# Changing a nanobody one residue at a time against a cyclophilin-like protein

The target is a bacterial cyclophilin-like domain-containing protein.

Target sequence: MRVILSLFCLFSFVLGEKMEIFVTIKEQKLKAVLAENSSAKALYKELEKGDIIINASDYGGFEKSGKLPSPLPRNDEQITMQPCDIILYSGQTFVLAYDTNSWLLTRLGKLDGISKDELKKLLGTGDAKIRLSVR

Starting nanobody, numbered sequentially along the chain: QVQLVETGGGLVQAGGSLRLSCATSGFTLSDKLLGWYRQAPGKERELVASISDDGYTFYADSVKGRFTISRDNAKNTISLEMNSLKPDDTAVYYCNIYRRGARGSNNWGQGTQVTVSS

Here is the predicted structure of the unmutated complex.
């Protein structure tokens, strides 16, 4: 019994190491690979309860950002975010980067399959509606 | 014009303490990311500690539990309290700031030498 349970836990760990979500902007559904930290895991768990819609504002010419419904665990490090990075600022602000910024930030993940220039065009100028989902 | 002046370095025996200070002028601290960095001979400059505009702090693993960063916005100063010093902490120490949207560290001052003898 204990050996089977140990094998099951080990098997589950190997199979489930990569978390992915979807980010939808102007009906274009993009995949994002989540970071391996408690902040990203908490985001995933919130999305299992239902989609989150962010009415994001442009900030500084390098990001679109808006508040999450609830704060997430904070794992800030001094980093320089890159285009397509998905970031948690100050525990509750969702950030989608389309250019660089250096600050104390928590990594949540990264968009896959889109370039910096494509992302900037998709986001447009001004506000952007961003839908987060597990499906 | 932005100016940063580091003081408080010196020679100290292992296990001792030092307090570094960074006097700033030409800008407001309250909306900046503030940091202490160090560079040992032959090594790259590395982040030691930083403090965000909302008071959240970060420490490199090598100094966690021994060093404390703080700021005084009214006096335009940034401090680094250094306890339980080790020979491996020997380096020139620098303060620096980031504005939102900066792509990295700005101008570096001359720093202050910290030497820890065994």
């Amino acid at each position: 019994m204990r050996v089977i349970l140990s094998l099951f836990c080990l098997f589950s760990f190997v199979l489930g190491e990569k978390m992915e979500i979807f980010v939808t902007i102007k009906e274009q559904k993009l995949k994002a690979v989540l970071a391996e930290n408690s902040s990203a895991k908490a985001l995933y768990k919130e999305l299992e309860k239902g989609d989150i819609i962010i009415n994001a504002s442009d900030y500084g010419g390098f990001e679109k950002s808006g508040k999450l419904p609830s704060p997430l665990p904070r794992n800030d490090e001094q980093i320089t975010m890159q285009p397509c990075d998905i970031i948690l600022y100050s525990g509750q602000t969702f950030v989608l980067a389309y250019d660089t910024n250096s600050w104390l930030l928590t990594r949540l993940g990264k968009l896959d399959g889109i370039s910096k220039d494509e992302l900037k065009k998709l986001l447009g100028t001004g506000d952007a509606k961003i839908r987060l989902s597990v499906r | 014009q932005v100016q940063l002046v580091e003081t408080g370095g010196g020679l100290v025996q292992a296990g001792g303490s030092l307090r570094l200070s960074c006097a700033t002028s030409g800008f407001t601290l309250s909306d900046k990311l503030l940091g202490w960095y160090r560079q040992a001979p032959g090594k790259e400059r590395e982040l030691v500690a930083s403090i965000s505009d909302d008071g959240y702090t970060f420490y490199a693993d090598s100094v966690k539990g021994r060093f404390t960063i703080s700021r005084d916005n009214a006096k335009n100063t940034i401090s680094l309290e250094m306890n339980s010093l080790k020979p491996d902490d020997t380096a020139v120490y620098y303060c620096n700031i980031y504005r939102r949207g900066a792509r990295g560290s700005n101008n570096w001052g001359q720093g202050t030498q910290v030497t820890v003898s065994s």

All structures and outcomes here are computed rather than measured, with the effect of each change inferred from the predicted interface.

## Design 1: glutamate in place of Asp53

Asp53, in the nanobody's CDR2 loop, rests against the target's Trp103. Lengthening it to glutamate is predicted to be beneficial, and this design becomes the parent, the sequence on which further changes are made.

Glu53 keeps the contact and adds hydrogen bonds to the target's Tyr89 and Trp103. The charge is unchanged, so the likely gain is reach: an extra methylene can bring the carboxylate up to the polar groups on these rings.

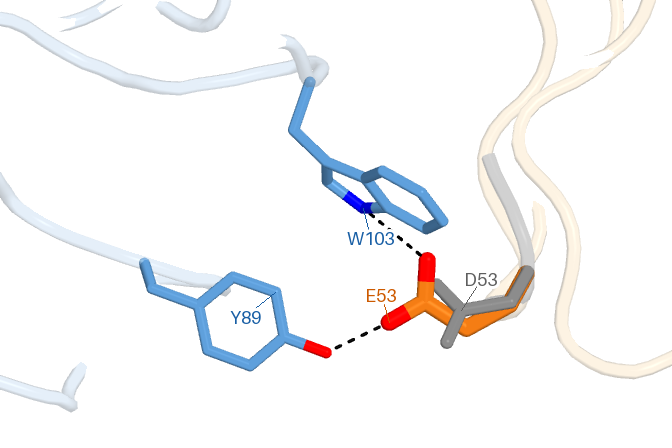
Glutamate (orange) in place of Asp53 (gray), with the target's Tyr89 and Trp103 in blue. These views use one predicted model apiece and draw its polar contacts as dashes; the description keeps to bonds found in a majority of the models.

## Design 2: histidine in place of Lys32

Lys32, in CDR1, only grazes the target's Trp103. With histidine here the design ranks far lower, and the parent is kept.

The variant cannot be placed on the target with confidence. A short, mostly neutral ring differs greatly from a flexible, charged chain, but lysine's faint contact does not explain so large a loss.

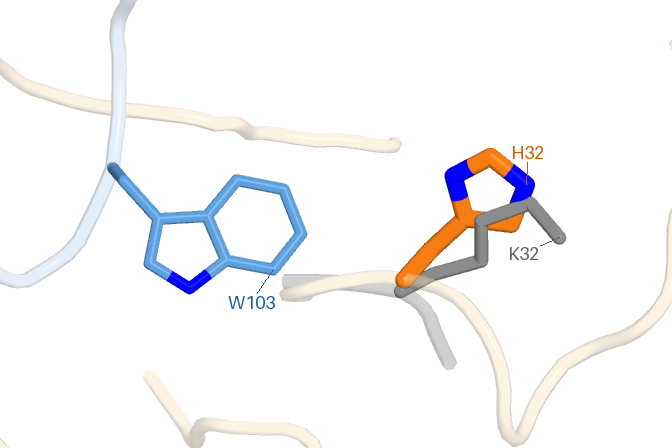
Histidine in place of Lys32, overlaid on the parent's pose beside the target's Trp103.

## Design 3: tyrosine in place of Arg100

Arg100, in CDR3, lies against the target's Tyr59, Tyr89 and Trp103 and forms a salt bridge with its Glu63. Tyrosine is predicted to destabilize the complex severely, so arginine stays.

No reliable binding arrangement emerges. Arginine probably suits this site because its flat, positive tip can both lie against aromatic rings and pair with an acid. Tyrosine offers a flat surface without the charge.

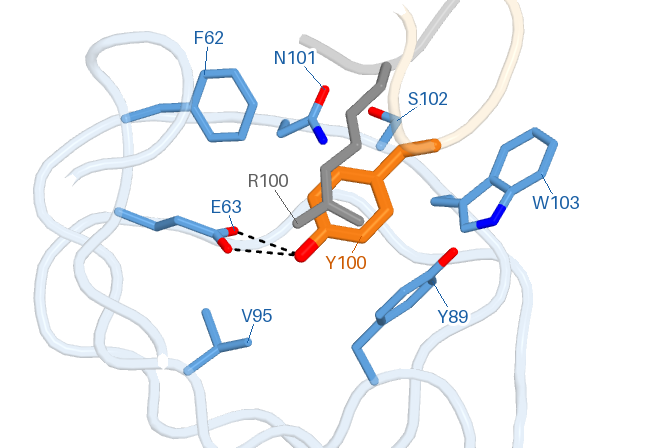
Tyrosine in place of Arg100, with target residues including Phe62, Glu63, Tyr89 and Trp103.

## Design 4: serine in place of Gly101

Gly101, in CDR3, makes a backbone hydrogen bond to the target's Asn101. The serine design underperforms in silico by a wide margin and is set aside.

Its position on the target is uncertain, leaving no new contacts to interpret. Serine might disturb the local backbone, perhaps through its hydroxyl, but a single substitution cannot show that glycine is required.

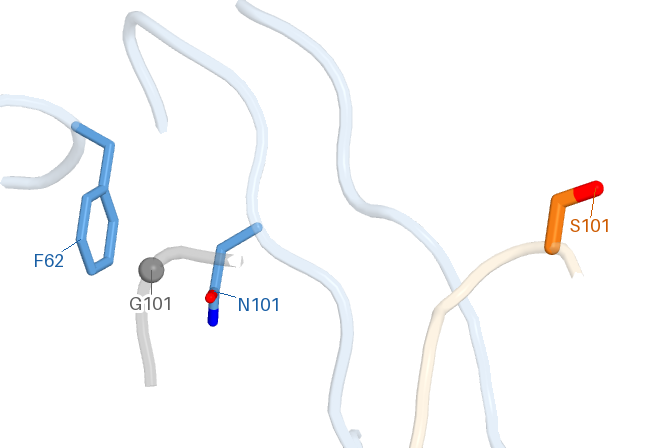
Serine in place of Gly101, overlaid on the parent's pose near the target's Phe62 and Asn101.

## Design 5: lysine in place of Tyr98

Tyr98, in CDR3, sits against the target's Ser102 and Trp103. Lysine ranks higher, and the new parent carries it along with Glu53.

Lys98 makes only glancing contact with the target's Gln78, Ser102 and Trp103. Elsewhere, the nanobody's Tyr56 loses a hydrogen bond to the backbone of target Arg74. These contacts do not account for the gain, though a flexible chain may be easier to accommodate here than a bulky ring.

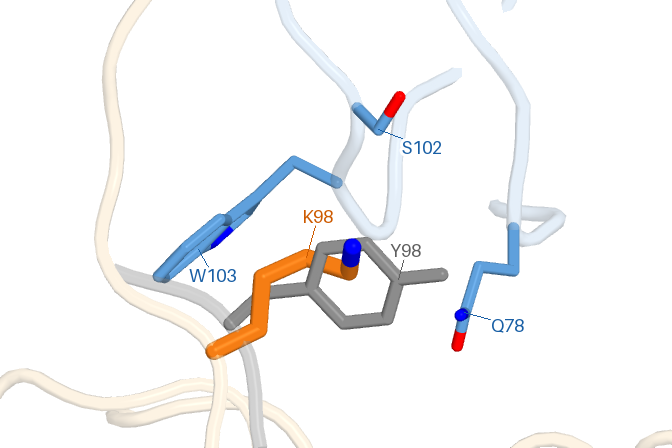
Lysine in place of Tyr98, with the target's Gln78, Ser102 and Trp103.

## Design 6: threonine in place of Ser52

Ser52, in CDR2, touches the target's Leu104. Threonine is predicted to be strongly deleterious, and the parent keeps serine.

The prediction gives no dependable placement for this variant. Threonine retains the hydroxyl but adds a methyl branch close to the backbone, so one plausible reading is that there is little spare room beside Leu104.

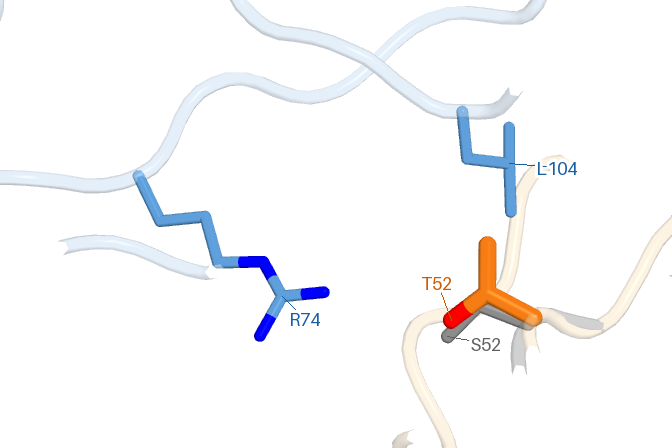
Threonine in place of Ser52, overlaid on the parent's pose with the target's Arg74 and Leu104.

## Design 7: aspartate in place of Tyr56

Tyr56, in CDR2, lies along the target's loop residues Arg74 and Asp76. The aspartate design ranks far below the parent and is dropped.

The nanobody is modelled in a different pose, with Asp56 against the target's Phe62. Losing the broad ring and bringing a negative charge near Asp76 could each disfavor the original arrangement.

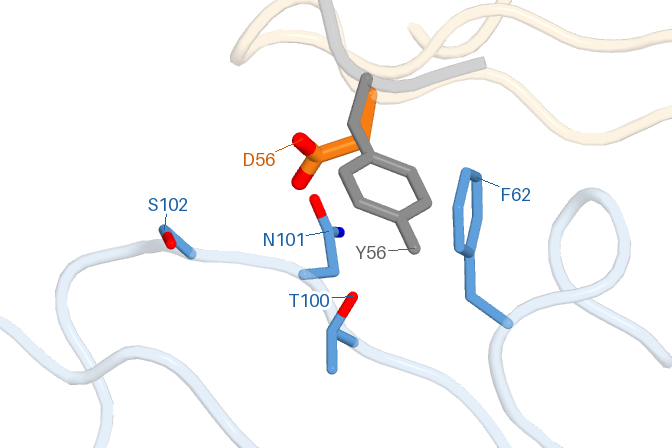
Aspartate in place of Tyr56, with the parent overlaid on the new pose near the target's Phe62, Thr100, Asn101 and Ser102.

## Design 8: tyrosine in place of Gly101

The parent still has Gly101, with its backbone hydrogen bond to the target's Asn101. Tyrosine is predicted to be neutral and is not carried forward.

Tyr101 leans on the target's Tyr59 and Gly60, and this new surface contact may offset the loss of the hydrogen bond. Since a large ring is tolerated, simple crowding is an unlikely explanation for the result with serine.

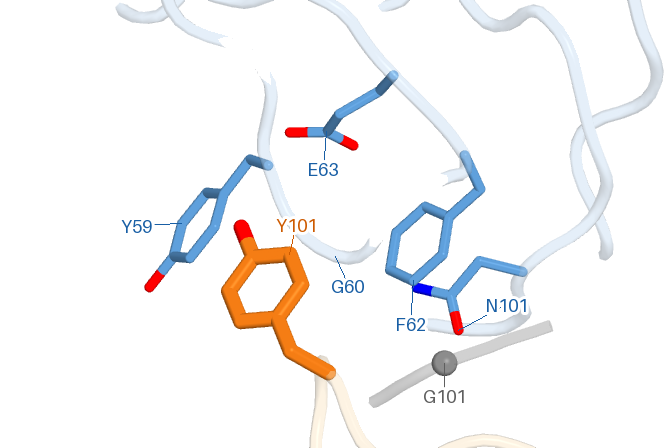
Tyrosine in place of Gly101, with target residues including Tyr59, Gly60 and Asn101.

## Design 9: alanine in place of Leu34

Leu34, in CDR1, has no consistent contact with the target. The alanine design outperforms the parent in silico, so Ala34 joins Glu53 and Lys98 in the new parent.

Alanine makes no steady contact either, so the interface offers no direct explanation. A smaller side chain might alter packing within the nanobody and let neighbors such as Leu33 settle more favorably on the target.

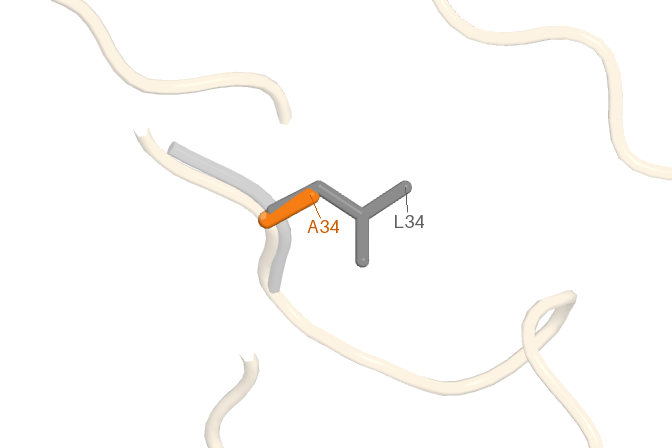
Alanine in place of Leu34, with no target residue near enough to be drawn.

## Design 10: tyrosine in place of Phe58

Phe58, in CDR2, presses against the target's Glu77 and Leu104. Adding a hydroxyl to make tyrosine is predicted to destabilize the complex greatly, and phenylalanine is retained.

Tyr58 keeps both contacts and also reaches the target's Gln78, while the nanobody's Ala102 loses its backbone hydrogen bond with target Thr100. The hydroxyl may be awkward to bury, shifting the nanobody enough to affect CDR3. An added contact need not be a favorable one.

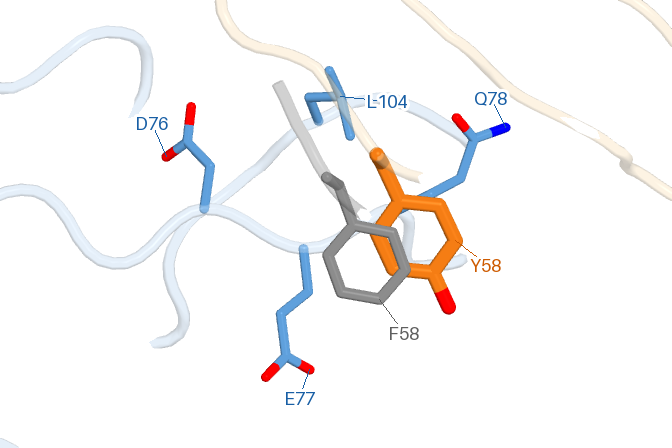
Tyrosine in place of Phe58, with the target's Asp76, Glu77, Gln78 and Leu104.

## Design 11: lysine in place of Arg99

Arg99, in CDR3, just brushes the target's Trp103. The lysine design ranks about level with the parent, which stays unchanged.

Lys99 makes the same light contact. Both side chains are long and positive, and arginine's particular shape seems to add little at this position.

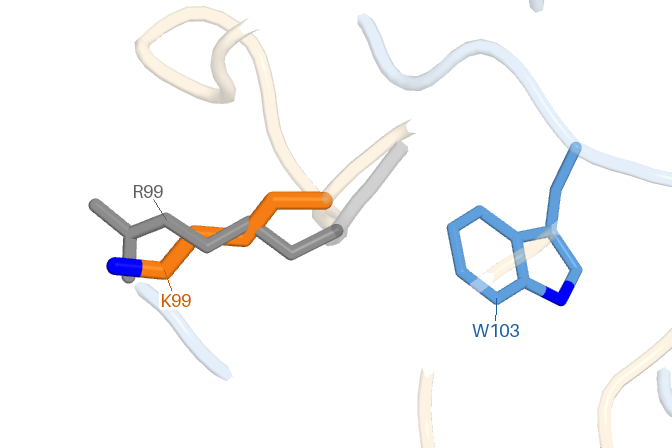
Lysine in place of Arg99, beside the target's Trp103.

## Design 12: leucine in place of Asp54

Asp54, in CDR2, forms a salt bridge with the target's Arg74 and a hydrogen bond to its Ser90. The predicted effect of leucine is neutral, and the parent keeps aspartate.

The pose changes, however, placing Leu54 against the target's Ser102 and Trp103. Nonpolar contact there may compensate for the lost polar bonds. The tie is between two different arrangements, so it does not show that aspartate is dispensable in the original one.

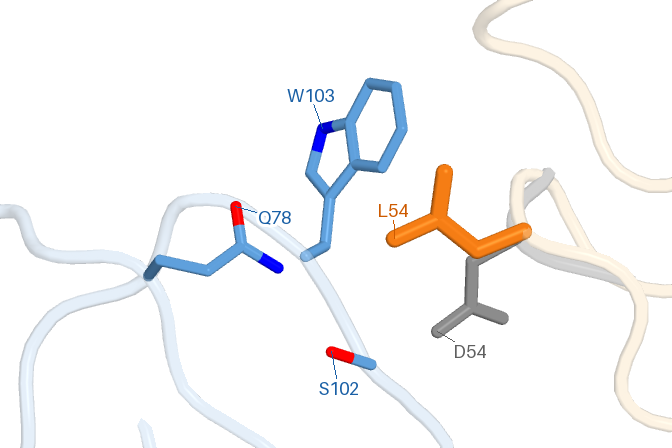
Leucine in place of Asp54, with the parent overlaid on the new pose near the target's Gln78, Ser102 and Trp103.

## Design 13: threonine in place of Arg100

In the current parent, Arg100 nestles among the target's Tyr59, Phe62, Tyr89 and Trp103 and pairs with its Glu63. Threonine is predicted to be highly deleterious and is discarded.

As with tyrosine, no trustworthy pose is found. Threonine is uncharged and probably too short to span this aromatic pocket. Together, the two results suggest that the site favors length combined with positive charge.

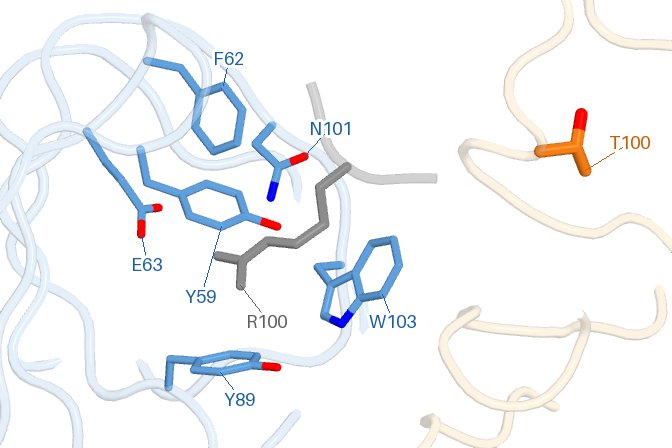
Threonine in place of Arg100, overlaid on the parent's pose among target residues including Tyr59, Phe62, Glu63, Tyr89 and Trp103.

## Design 14: aspartate in place of Glu53

The nanobody's Glu53 lies against the target's Tyr89 and Trp103 and hydrogen bonds to both. Restoring the starting aspartate gives a design that ranks lower, so glutamate remains.

Asp53 scarcely reaches either ring. The nanobody's Arg103 gains a salt bridge with target Asp99, but its Ala102 loses the backbone hydrogen bond with target Thr100. The reversal supports the idea that reach matters at position 53, even with Lys98 and Ala34 present.

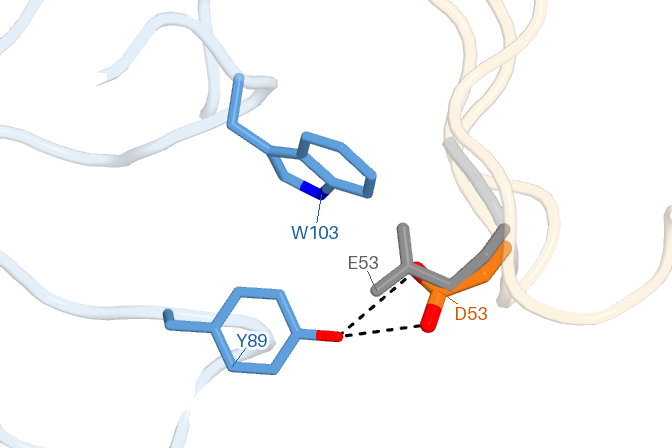
Aspartate in place of Glu53, with the target's Tyr89 and Trp103.

## Design 15: phenylalanine in place of Tyr56

In this parent, Tyr56 rests on the target's Arg74 and Asp76 and hydrogen bonds to the backbone of each. Phenylalanine underperforms in silico and is not adopted.

Phe56 preserves the ring contacts but lacks the hydroxyl and its hydrogen bonds. The loss is smaller than with aspartate in an earlier parent, which suggests that the ring and the hydroxyl both contribute.

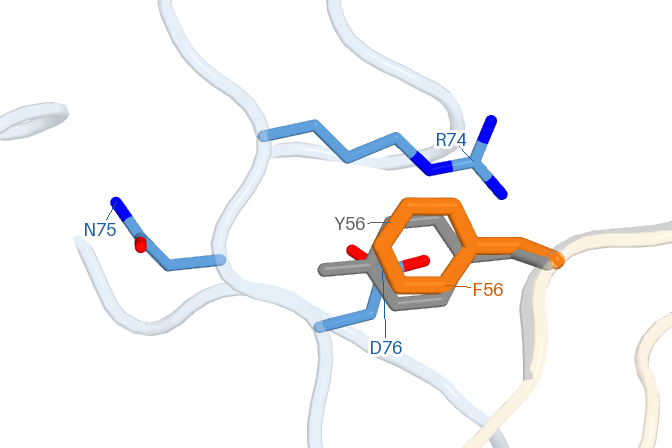
Phenylalanine in place of Tyr56, with the target's Arg74, Asn75 and Asp76.

## Design 16: tyrosine in place of Lys98

The nanobody's Lys98 skims the target's Gln78, Ser102 and Trp103. Returning to the starting tyrosine is predicted to be deleterious, and lysine stays.

Tyr98 settles against Ser102, while the backbone hydrogen bond between nanobody Ala102 and target Thr100 disappears. The ring may nudge CDR3 out of its preferred position. That bond is also lost after changes at positions 53 and 58, however, so it could be a general sign of poorer fit.

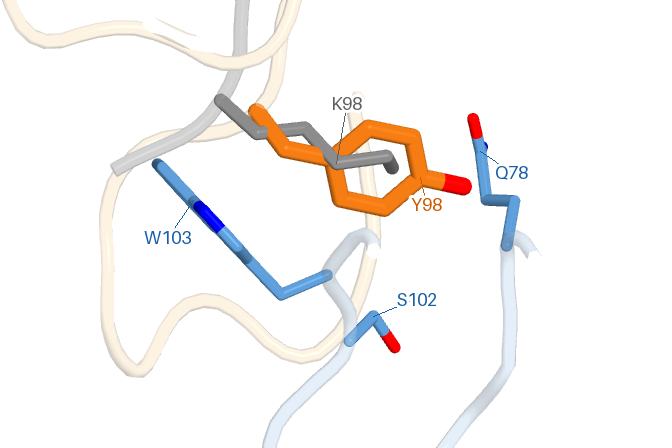
Tyrosine in place of Lys98, with the target's Gln78, Ser102 and Trp103.

## The final design and what the target favors

Design 9 is the best overall, with alanine in place of Leu34, glutamate in place of Asp53 and lysine in place of Tyr98. It ranks far higher than the starting nanobody, and its interface is predicted with moderate confidence.

Final sequence: QVQLVETGGGLVQAGGSLRLSCATSGFTLSDKLAGWYRQAPGKERELVASISEDGYTFYADSVKGRFTISRDNAKNTISLEMNSLKPDDTAVYYCNIKRRGARGSNNWGQGTQVTVSS

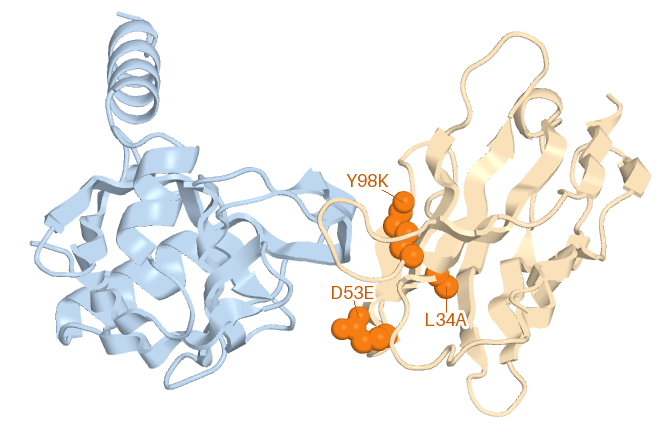
The whole final complex, with the target in pale blue, the nanobody in pale orange and the side chains that differ from the start as orange spheres.

The predictions favor a long, positive arginine at nanobody position 100, set among the target's aromatic rings and paired with its Glu63. At position 53 they favor glutamate, an acid long enough to hydrogen bond to the target's Tyr89 and Trp103. Elsewhere in CDR2, they prefer a small serine at 52, a ring with a hydroxyl at 56 and a ring without one at 58. The nanobody's Asp54 pairs with target Arg74, although leucine ranks similarly in another pose.

The backbone at nanobody positions 101 and 102 bonds to the target's Asn101 and Thr100. The nanobody's Leu33, Tyr37, Leu47 and Ser50 gather around target Gln78, but their preferences are untested. Lysine at 98 and alanine at 34 are favored despite little or no direct contact.

The predictions argue most strongly against replacing Arg100 with tyrosine or threonine, and against histidine at 32, threonine at 52, aspartate at 56, tyrosine at 58 and serine at 101. Conservative changes deserve particular care in CDR2, where a single added methyl or hydroxyl can carry a large predicted cost.